The target is a DUF4333 domain-containing protein from Tsukamurella: MGASTSEVSKEELESRSSEILAKEVGVTPDSVVCDGPLKAEIGGSQRCVINKGGGSIGMTATITNVQVDEAKWDVKVDDIPAGK

The starting binder is an antibody Fv: VH: DVQLQESGPSLVKPSQTLSLTCSVTGDSIKGQAWSWIRKFPGNRLEYMGYVFYFGITEYNPSLKSRISITRDTSKNQYYLDLNSVTTEDTATYYCANLVKGYWGQGTLVTVSA VL: DIVLTQSPATLSVTPGNSVSLSCRASQSVSDYLHWYQQKSHESPRLLIKYADQRMSGIPSRFRGRGRGTRFRLSINSVETEDFGMYFCQQSGGDNQTFGGGTKLEIK

Here is the predicted structure of the unmutated complex.
């Protein structure tokens, strides 16, 4: 079987990161907008912006586990607002 | 272990501003949403709102015109200001991190002339 | 606001027996439903988050189930330390809300 680089699509990254934020951080975003897809390899990362109530803050999604067709990632929210 | 403790006056006069502090030890308040909840006489709990990073808040719509929740990360504290109080604001006030299940012990605030 | 209706309002039980507490939401909250215990003169204690995820240190006799609008908290073989108030809370809507509570008391 051939191996190929797999990735979490931009849309899946945004949707699942919103669920992670709600359940682990306690903030249900209005939207999460990511710069692109997330490469499914341990340590792979992607930058995203959390939008809530007219404010924005950046975050980094970082792959922590990769199985067959499923990847898991941590979300780390920036200490300073995005775009500032 | 994480501990939350409310502090502030126990008696406030109508039309004044109720101001409370939540002091958090054992964890940084950065990166999490931190809430205020109150319990009225008769065991009714009301979610008041939370504060998150710089200027991001979400308030109970019924309180939005008179509530402010702010934080000071250098002191690891967050605050409740409730303006124009009436006797209907008499309640036990809790600070909490709802996701982690951390709650302060609560402080009774009575609004009375 | 999403209204959470808890029933019964009071539930009397002999220790050793099992009970089930109900929480119904006026619209779907998916699995964003949480259960708290509050004993006299204490702060609320989070028992179950996200319908069925028991918090660390909570005895296995506490079990949550449900999704959408109908949720239950079961307590198998109630112990004397279990008496007190139980609240459900939802975080799935625009505003978080609590149920009115069920008082669990000794029969």
């Amino acid at each position: 079987m051939g191996a190929s680089t797999s990735e979490v699509s931009k849309e899946e990254l945004e949707s699942r990161s919103s669920e992670i934020l709600a359940k682990e951080v306690g903030v249900t975003p209005d939207s999460v907008v990511c710069d692109g897809p997330l490469k499914a390899e341990i340590g792979g990362s992607q930058r995203c912006v959390i939008n809530k109530g007219g404010g924005s803050i950046g975050m980094t999604a970082t792959i922590t586990n990769v199985q067959v067709d499923e990847a898991k990632w941590d979300v780390k929210v920036d200490d300073i607002p995005a775009g500032k | 272990d994480v501990q939350l403790q409310e502090s502030g006056p126990s008696l406030v006069k109508p039309s004044q501003t109720l101001s409370l502090t939540c002091s958090v030890t054992g964890d940084s308040i950065k990166g999490q949403a931190w809430s205020w909840i109150r319990k009225f006489p008769g065991n009714r709990l009301e979610y008041m709102g939370y504060v998150f990073y710089f200027g991001i808040t979400e308030y109970n719509p019924s309180l939005k015109s008179r509530i402010s929740i702010t934080r000071d990360t250098s002191k690891n504290q967050y605050y409740l200001d409730l303006n124009s109080v009436t006797t209907e604001d008499t309640a036990t006030y809790y600070c909490a991190n709802l996701v982690k299940g951390y709650w302060g012990q609560g402080t009774l605030v009575t609004v009375s002339a | 606001d999403i209204v959470l209706t808890q029933s019964p309002a009071t539930l009397s039980v002999t220790p050793g027996n099992s009970v089930s507490l109900s929480c119904r939401a006026s619209q779907s909250v998916s699995d964003y439903l949480h259960w708290y215990q509050q004993k006299s003169h204490e702060s609320p204690r989070l028992l179950i988050k996200y319908a069925d995820q028991r918090m660390s240190g909570i005895p296995s006799r506490f079990r949550g189930r449900g999704r959408g609008t109908r949720f239950r908290l079961s307590i198998n073989s109630v112990e004397t330390e279990d008496f007190g108030m139980y609240f459900c809370q939802q975080s799935g809507g625009d505003n978080q809300t609590f149920g009115g509570g069920t008082k669990l008391e000794i029969k």

Residues are numbered sequentially along each chain, not by an antibody scheme. Structures and binding effects alike are computed, not measured.

The site includes the end of a target helix and the loop after it, Ala22 to Thr28, a strand surface bearing Lys52, Ile57 and Val77, and the tail from Asp78 onward. In the starting design, light Asp31, Tyr32 and Tyr50 gather around target Lys23, while heavy Ala33 forms a backbone hydrogen bond with target Val25. Heavy CDR-H2 lies across the strands and reaches the tail. Each mutant is built from the best design so far, called the parent, and compared with it.

We begin with heavy G31Y + F54G. Heavy Gly31 only grazes target Val25, whereas heavy Phe54 rests against target Asp79, Ile80 and Pro81. The model says the pair strengthens the interface, and this mutant becomes the parent. Heavy Tyr31 hydrogen-bonds to target Asp79, and heavy Gly54 keeps only faint contact with target Ile57 and Ile80. The new bond or a more flexible CDR-H2 could be responsible, and we cannot separate them.

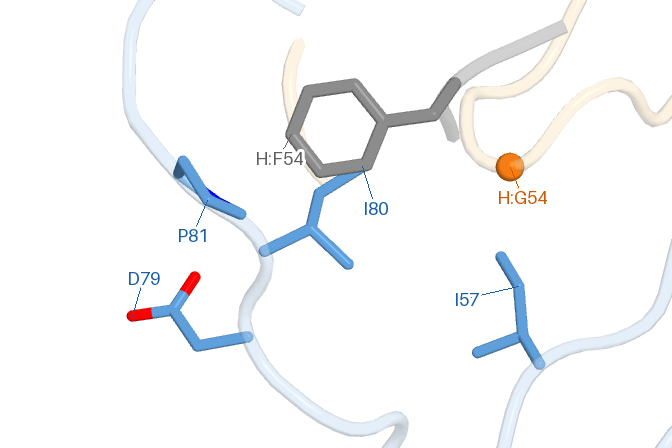
Heavy F54G beside target Ile57, Asp79, Ile80 and Pro81, with the old side chain gray, the new residue orange and the target blue. In every panel, a dashed line is a polar contact in that particular model; the text counts only contacts that most of the models share.

Next comes heavy G54R + V99P, replacing the new glycine and a CDR-H3 valine that touches target Glu24. Our model suggests that recognition is about the same, so the parent stays. Heavy Arg54 lies against target Ile80 and heavy Pro99 against target Gly26, while heavy Gln32 loses its hydrogen bond to the target Glu24 backbone. Gains and losses may roughly cancel.

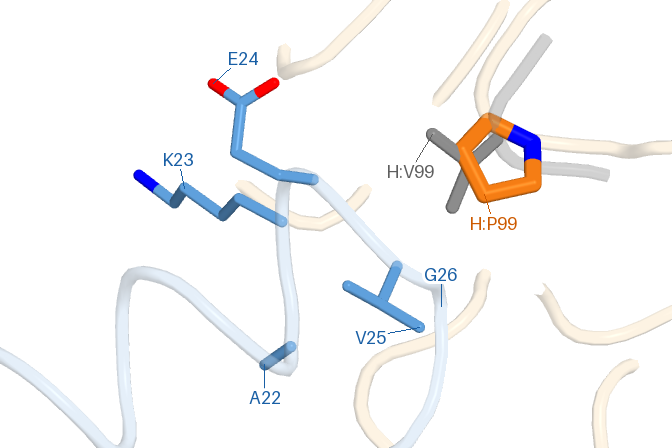
Heavy V99P with target Ala22 through Gly26.

Heavy Y50R + I56R changes two CDR-H2 residues. The tyrosine skims target Gly26, Val27, Thr28 and Lys52, and the isoleucine sits against target Lys52, Gly55 and Ile57. In this binder, the pair sharply reduces predicted binding. No reliable pose emerges, so new contacts cannot be read. Placing two positive charges near target Lys52 is a plausible cause.

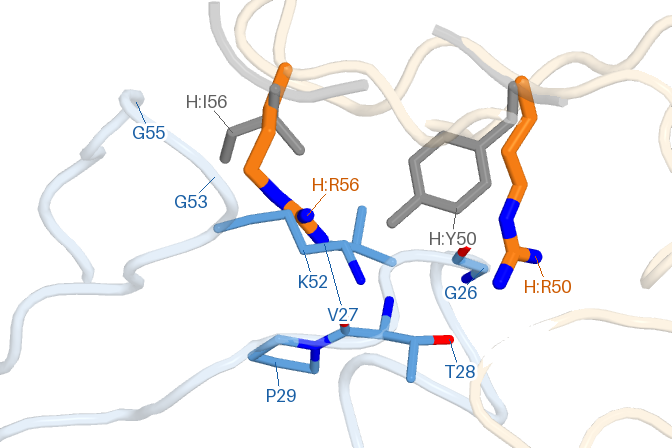
Heavy Y50R + I56R overlaid on the parent's pose, near target Val27, Thr28 and Lys52.

Consider heavy E58Q + light Y32R. The glutamate forms a salt bridge with target Lys52, and the CDR-L1 tyrosine leans on target Lys23. The computed consequence for complex formation is little difference, and the parent is kept. Heavy Gln58 still touches target Lys52 without the charge pairing, and light Arg32 brushes target Glu19 and Ala22. Neither the salt bridge nor this aromatic ring seems indispensable.

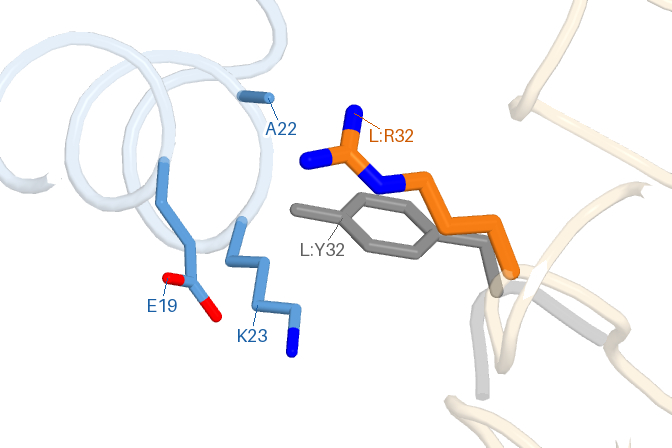
Light Y32R with target Glu19, Ala22 and Lys23.

In heavy A33H + T57S, the CDR-H1 alanine being replaced bonds to the target Val25 backbone and touches Gly26, while the threonine has no steady contact. With these substitutions, predicted affinity falls steeply. Heavy His33 touches target Gly26 and Val27, but the backbone bond is gone, as is the bond from heavy Gln32 to target Glu24. Heavy Ser57 stays off the target. The larger histidine probably holds the backbones apart, though it is not tested alone.

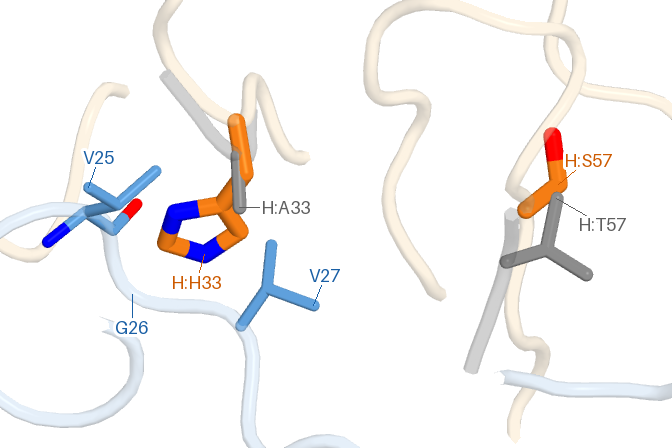
Heavy A33H + T57S with target Val25, Gly26 and Val27.

Heavy A33V + light Y32N replaces the same alanine, together with the tyrosine on target Lys23. The model says this weakens the interface. Heavy Val33 touches target Gly26 and Val27, and the same hydrogen bonds disappear. Light Asn32 hardly reaches target Lys23, and heavy Val99 leaves target Glu24. Two chemically different replacements for the alanine now share an effect, suggesting that size matters there.

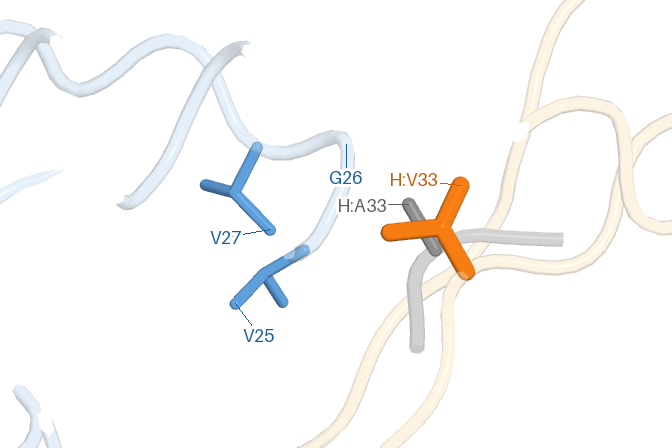
Heavy A33V with target Val25, Gly26 and Val27.

Now take heavy Y50R + light Y32L. The heavy tyrosine lies loosely by target Val27 and Lys52, and the light one contacts target Lys23. Our model suggests that the pair greatly hinders recognition, and it finds no dependable pose. Heavy Arg50 is common to both mutants so far with that result, making it the likelier cause.

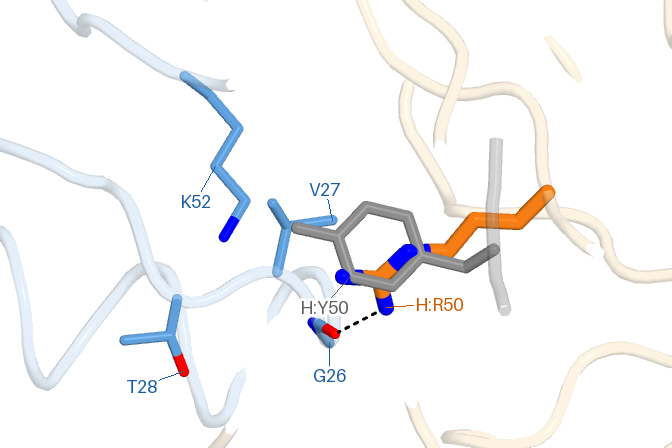
Heavy Y50R with target Gly26, Val27, Thr28 and Lys52.

Heavy Y50M + I56T puts uncharged residues in place of that heavy tyrosine and the isoleucine on target Lys52, Gly55 and Ile57. In this binder, the change reduces modelled binding. Heavy Met50 meets target Val27, but heavy Thr56 retains only target Lys52. New hydrogen bonds from heavy Lys30 and Tyr31 to the target Ile80 backbone apparently fail to offset the smaller nonpolar surface in CDR-H2.

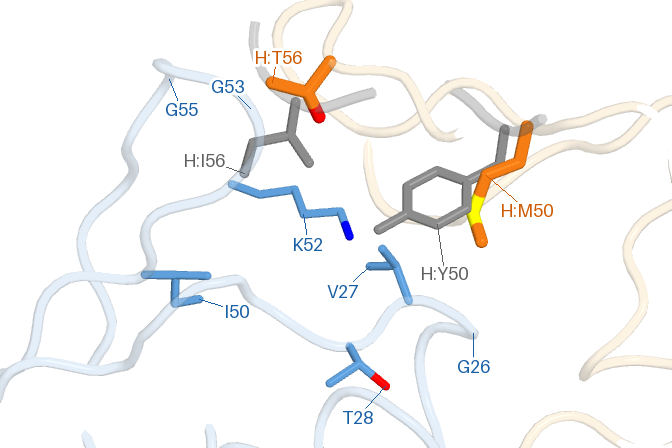
Heavy Y50M + I56T near target Val27, Lys52 and Gly55.

Heavy E58T + light Y50M alters the salt-bridge partner of target Lys52 and a CDR-L2 tyrosine that touches target Lys23 and bonds to its backbone. The predicted consequence for complex formation is a loss. Heavy Thr58 scarcely meets its lysine, and light Met50 keeps contact without the hydrogen bond. The pose shifts, and heavy residues 31 to 33 lose their hydrogen bonds to the target. Removing both polar anchors may let the binder slide.

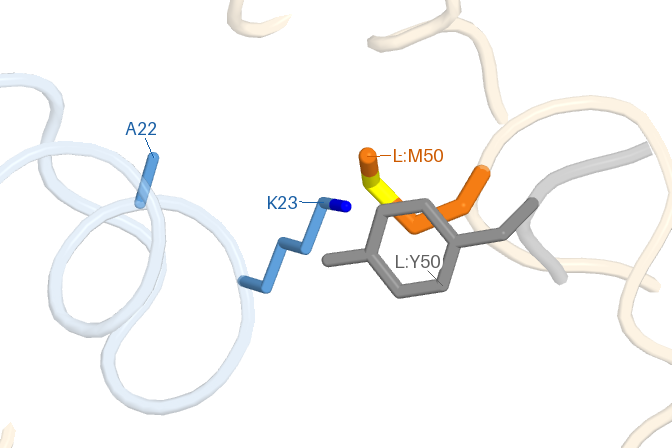
Light Y50M with target Ala22 and Lys23.

In CDR-H1, heavy K30W + Q32M replaces a lysine that grazes target Ile80 and a glutamine that bonds to the target Glu24 backbone and touches Val25. With this pair, predicted affinity stays about where it was, and the parent is unchanged. Heavy Trp30 spreads over target Ile80, Pro81 and Ala82, while heavy Met32 keeps only target Val25. The added nonpolar contact may compensate for the lost bond.

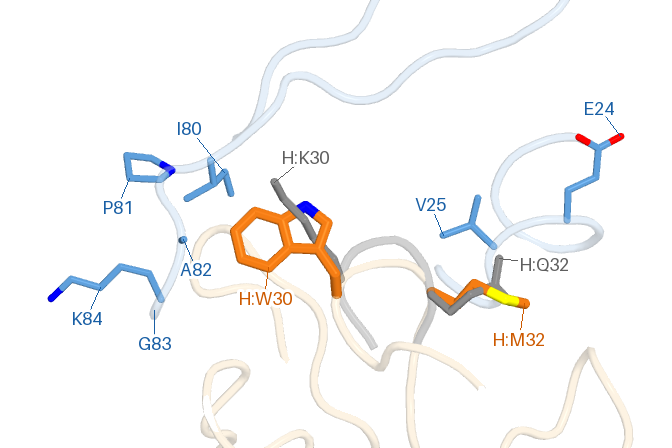
Heavy K30W + Q32M with target Glu24, Val25 and Ile80 through Lys84.

Turn to heavy F52M + G55L. The phenylalanine sits on target Val25, Val27, Ile57 and Val77, and the glycine makes no lasting contact. The model says the substitutions weaken the interface. Heavy Met52 reaches only target Val25 and Val27, while heavy Leu55 picks up target Ser56 and Ile57. A broad ring probably covers this hydrophobic patch better than a flexible chain, although losing the glycine could also strain the loop.

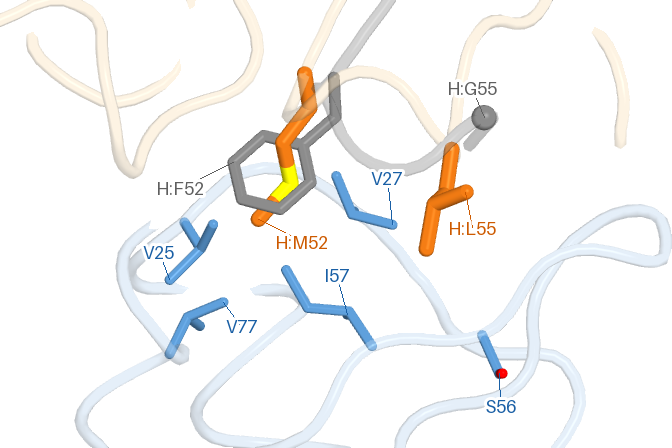
Heavy F52M + G55L with target Val25, Val27, Ser56, Ile57 and Val77.

Heavy Q32D + I56T exchanges the glutamine on target Glu24 and Val25 and the isoleucine on target Lys52, Gly55 and Ile57. Our model suggests that this hinders recognition. Heavy Asp32 makes only marginal contact, and heavy Thr56 again holds just target Lys52. Both mutants carrying this threonine fare worse, though here a negative charge near target Glu24 may contribute.

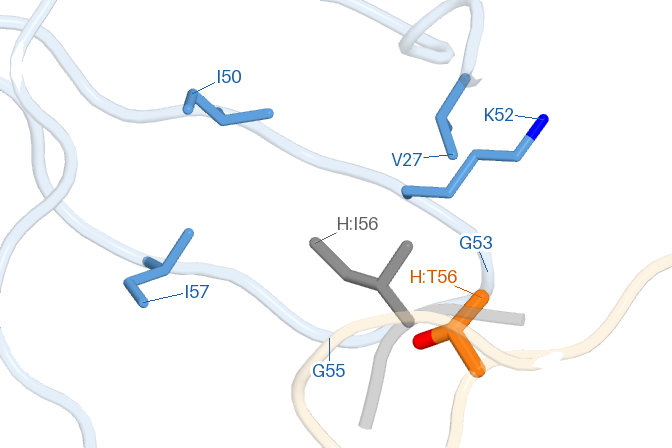
Heavy I56T near target Lys52, Gly55 and Ile57.

Heavy Y53F + light Y50S changes two tyrosines. The heavy one touches target Ile57 and Ile80 and bonds to the Asp78 backbone, and the light one touches and bonds to target Lys23. In this binder, the pair is predicted to reduce binding. Heavy Phe53 moves to target Val77, and light Ser50 hardly reaches the lysine. The pose shifts, breaking the heavy Ala33 backbone bond and bringing heavy Glu58 near the like charge of target Asp30. Both replacements of light Tyr50 so far accompany a shift, so it may help orient the binder.

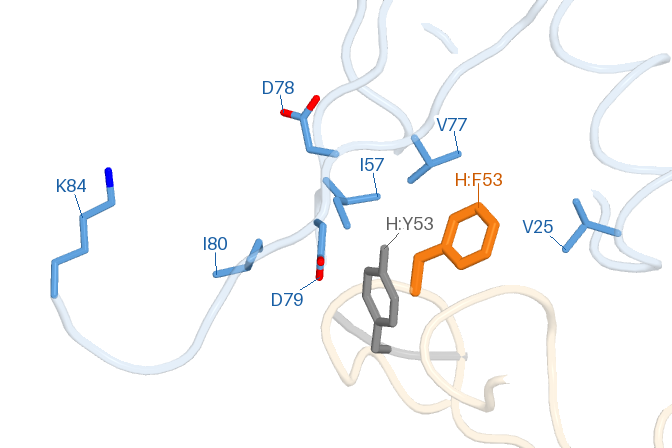
Heavy Y53F near target Ile57, Val77, Asp78 and Ile80.

Heavy V99G + light Y50R replaces the valine against target Glu24 and that same tyrosine on target Lys23. The computed consequence is a large loss in complex formation, with no trustworthy pose to inspect. The arginine may repel target Lys23, and the glycine may loosen CDR-H3.

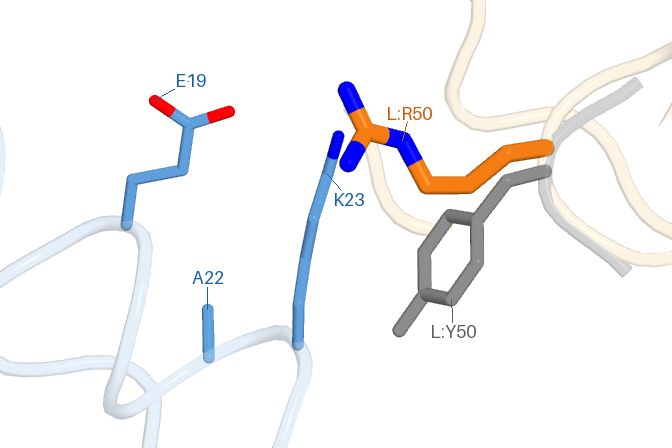
Light Y50R overlaid on the parent's pose, with target Glu19, Ala22 and Lys23.

Heavy Y53A + light G92F replaces the tyrosine on target Ile57, Asp78 and Ile80 and a CDR-L3 glycine with no steady contact. With these substitutions, predicted affinity rises greatly, and the mutant becomes the parent. Heavy Ala53 only brushes target Ile57 and Ile80, but heavy Gly54 gains a backbone-to-backbone hydrogen bond with target Ser56. Heavy Ile56 also meets that serine, and heavy framework Arg71 reaches target Lys84. Removing the ring, which phenylalanine retained, may let CDR-H2 settle against the strand. Light Phe92 makes no steady contact, so the contacts cannot explain any part it plays.

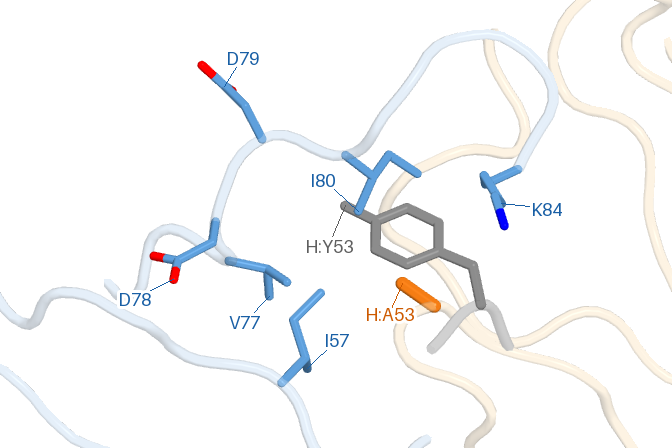
Heavy Y53A near target Ile57, Asp78, Ile80 and Lys84.

Heavy Q32Y + I56K changes the glutamine on target Glu24 and Val25 and the isoleucine now on target Lys52, Gly55 and Ser56. The model says this greatly weakens the interface. Heavy Tyr32 touches the same residues without the hydrogen bond, and heavy Lys56 bonds to the target Ser56 backbone. Meanwhile heavy Tyr31, Gly54 and Arg71 lose their bonds to target Asp79, Ser56 and Lys84, respectively. As with arginine at heavy position 56, repulsion from target Lys52 is a reasonable suspicion.

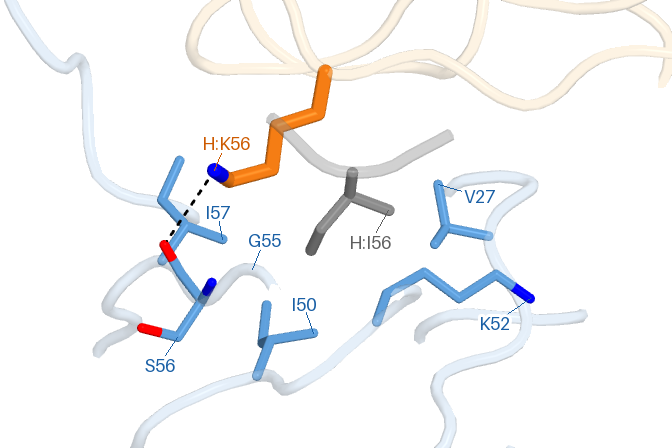
Heavy I56K near target Lys52, Gly55, Ser56 and Ile57.

The best design overall carries heavy G31Y + Y53A + F54G and light G92F, and it is predicted to bind far better than the start.

Its sequence is: VH: DVQLQESGPSLVKPSQTLSLTCSVTGDSIKYQAWSWIRKFPGNRLEYMGYVFAGGITEYNPSLKSRISITRDTSKNQYYLDLNSVTTEDTATYYCANLVKGYWGQGTLVTVSA VL: DIVLTQSPATLSVTPGNSVSLSCRASQSVSDYLHWYQQKSHESPRLLIKYADQRMSGIPSRFRGRGRGTRFRLSINSVETEDFGMYFCQQSFGDNQTFGGGTKLEIK

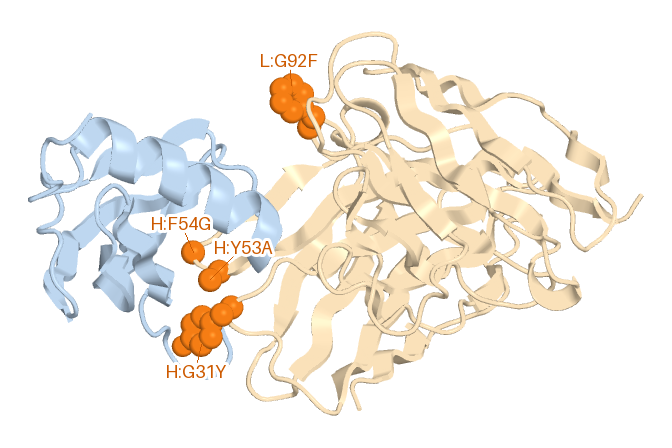
The final complex, with the target pale blue, the binder pale orange and the side chains that differ from the start as orange spheres.

Against this target, the predictions favor close backbone contact around a hydrophobic center. Heavy position 33 is best kept small, so that it can bond to target Val25. Alanine and glycine at heavy 53 and 54 accompany a similar bond to target Ser56, with heavy Arg71 and Thr73 holding the end of the tail. At the center, the preference is for aromatic heavy Phe52 over target Val25, Val27 and Val77, flanked by heavy Tyr50 and the nonpolar heavy Ile56. At the edges, the favored design has heavy Tyr31 bonding to target Asp79, and light Tyr50 and acidic light Asp31 beside target Lys23.

Heavy positions 30, 32, 54, 58 and 99 and light position 32 each tolerate a change in at least one pairing. The predictions argue against bulk at heavy 33, threonine at heavy 56, loss of the ring at heavy 52 or light 50, and positive charge facing the target's lysines from heavy 50, heavy 56 or light 50. Because every substitution is tested in a pair, these preferences for single positions remain inferences.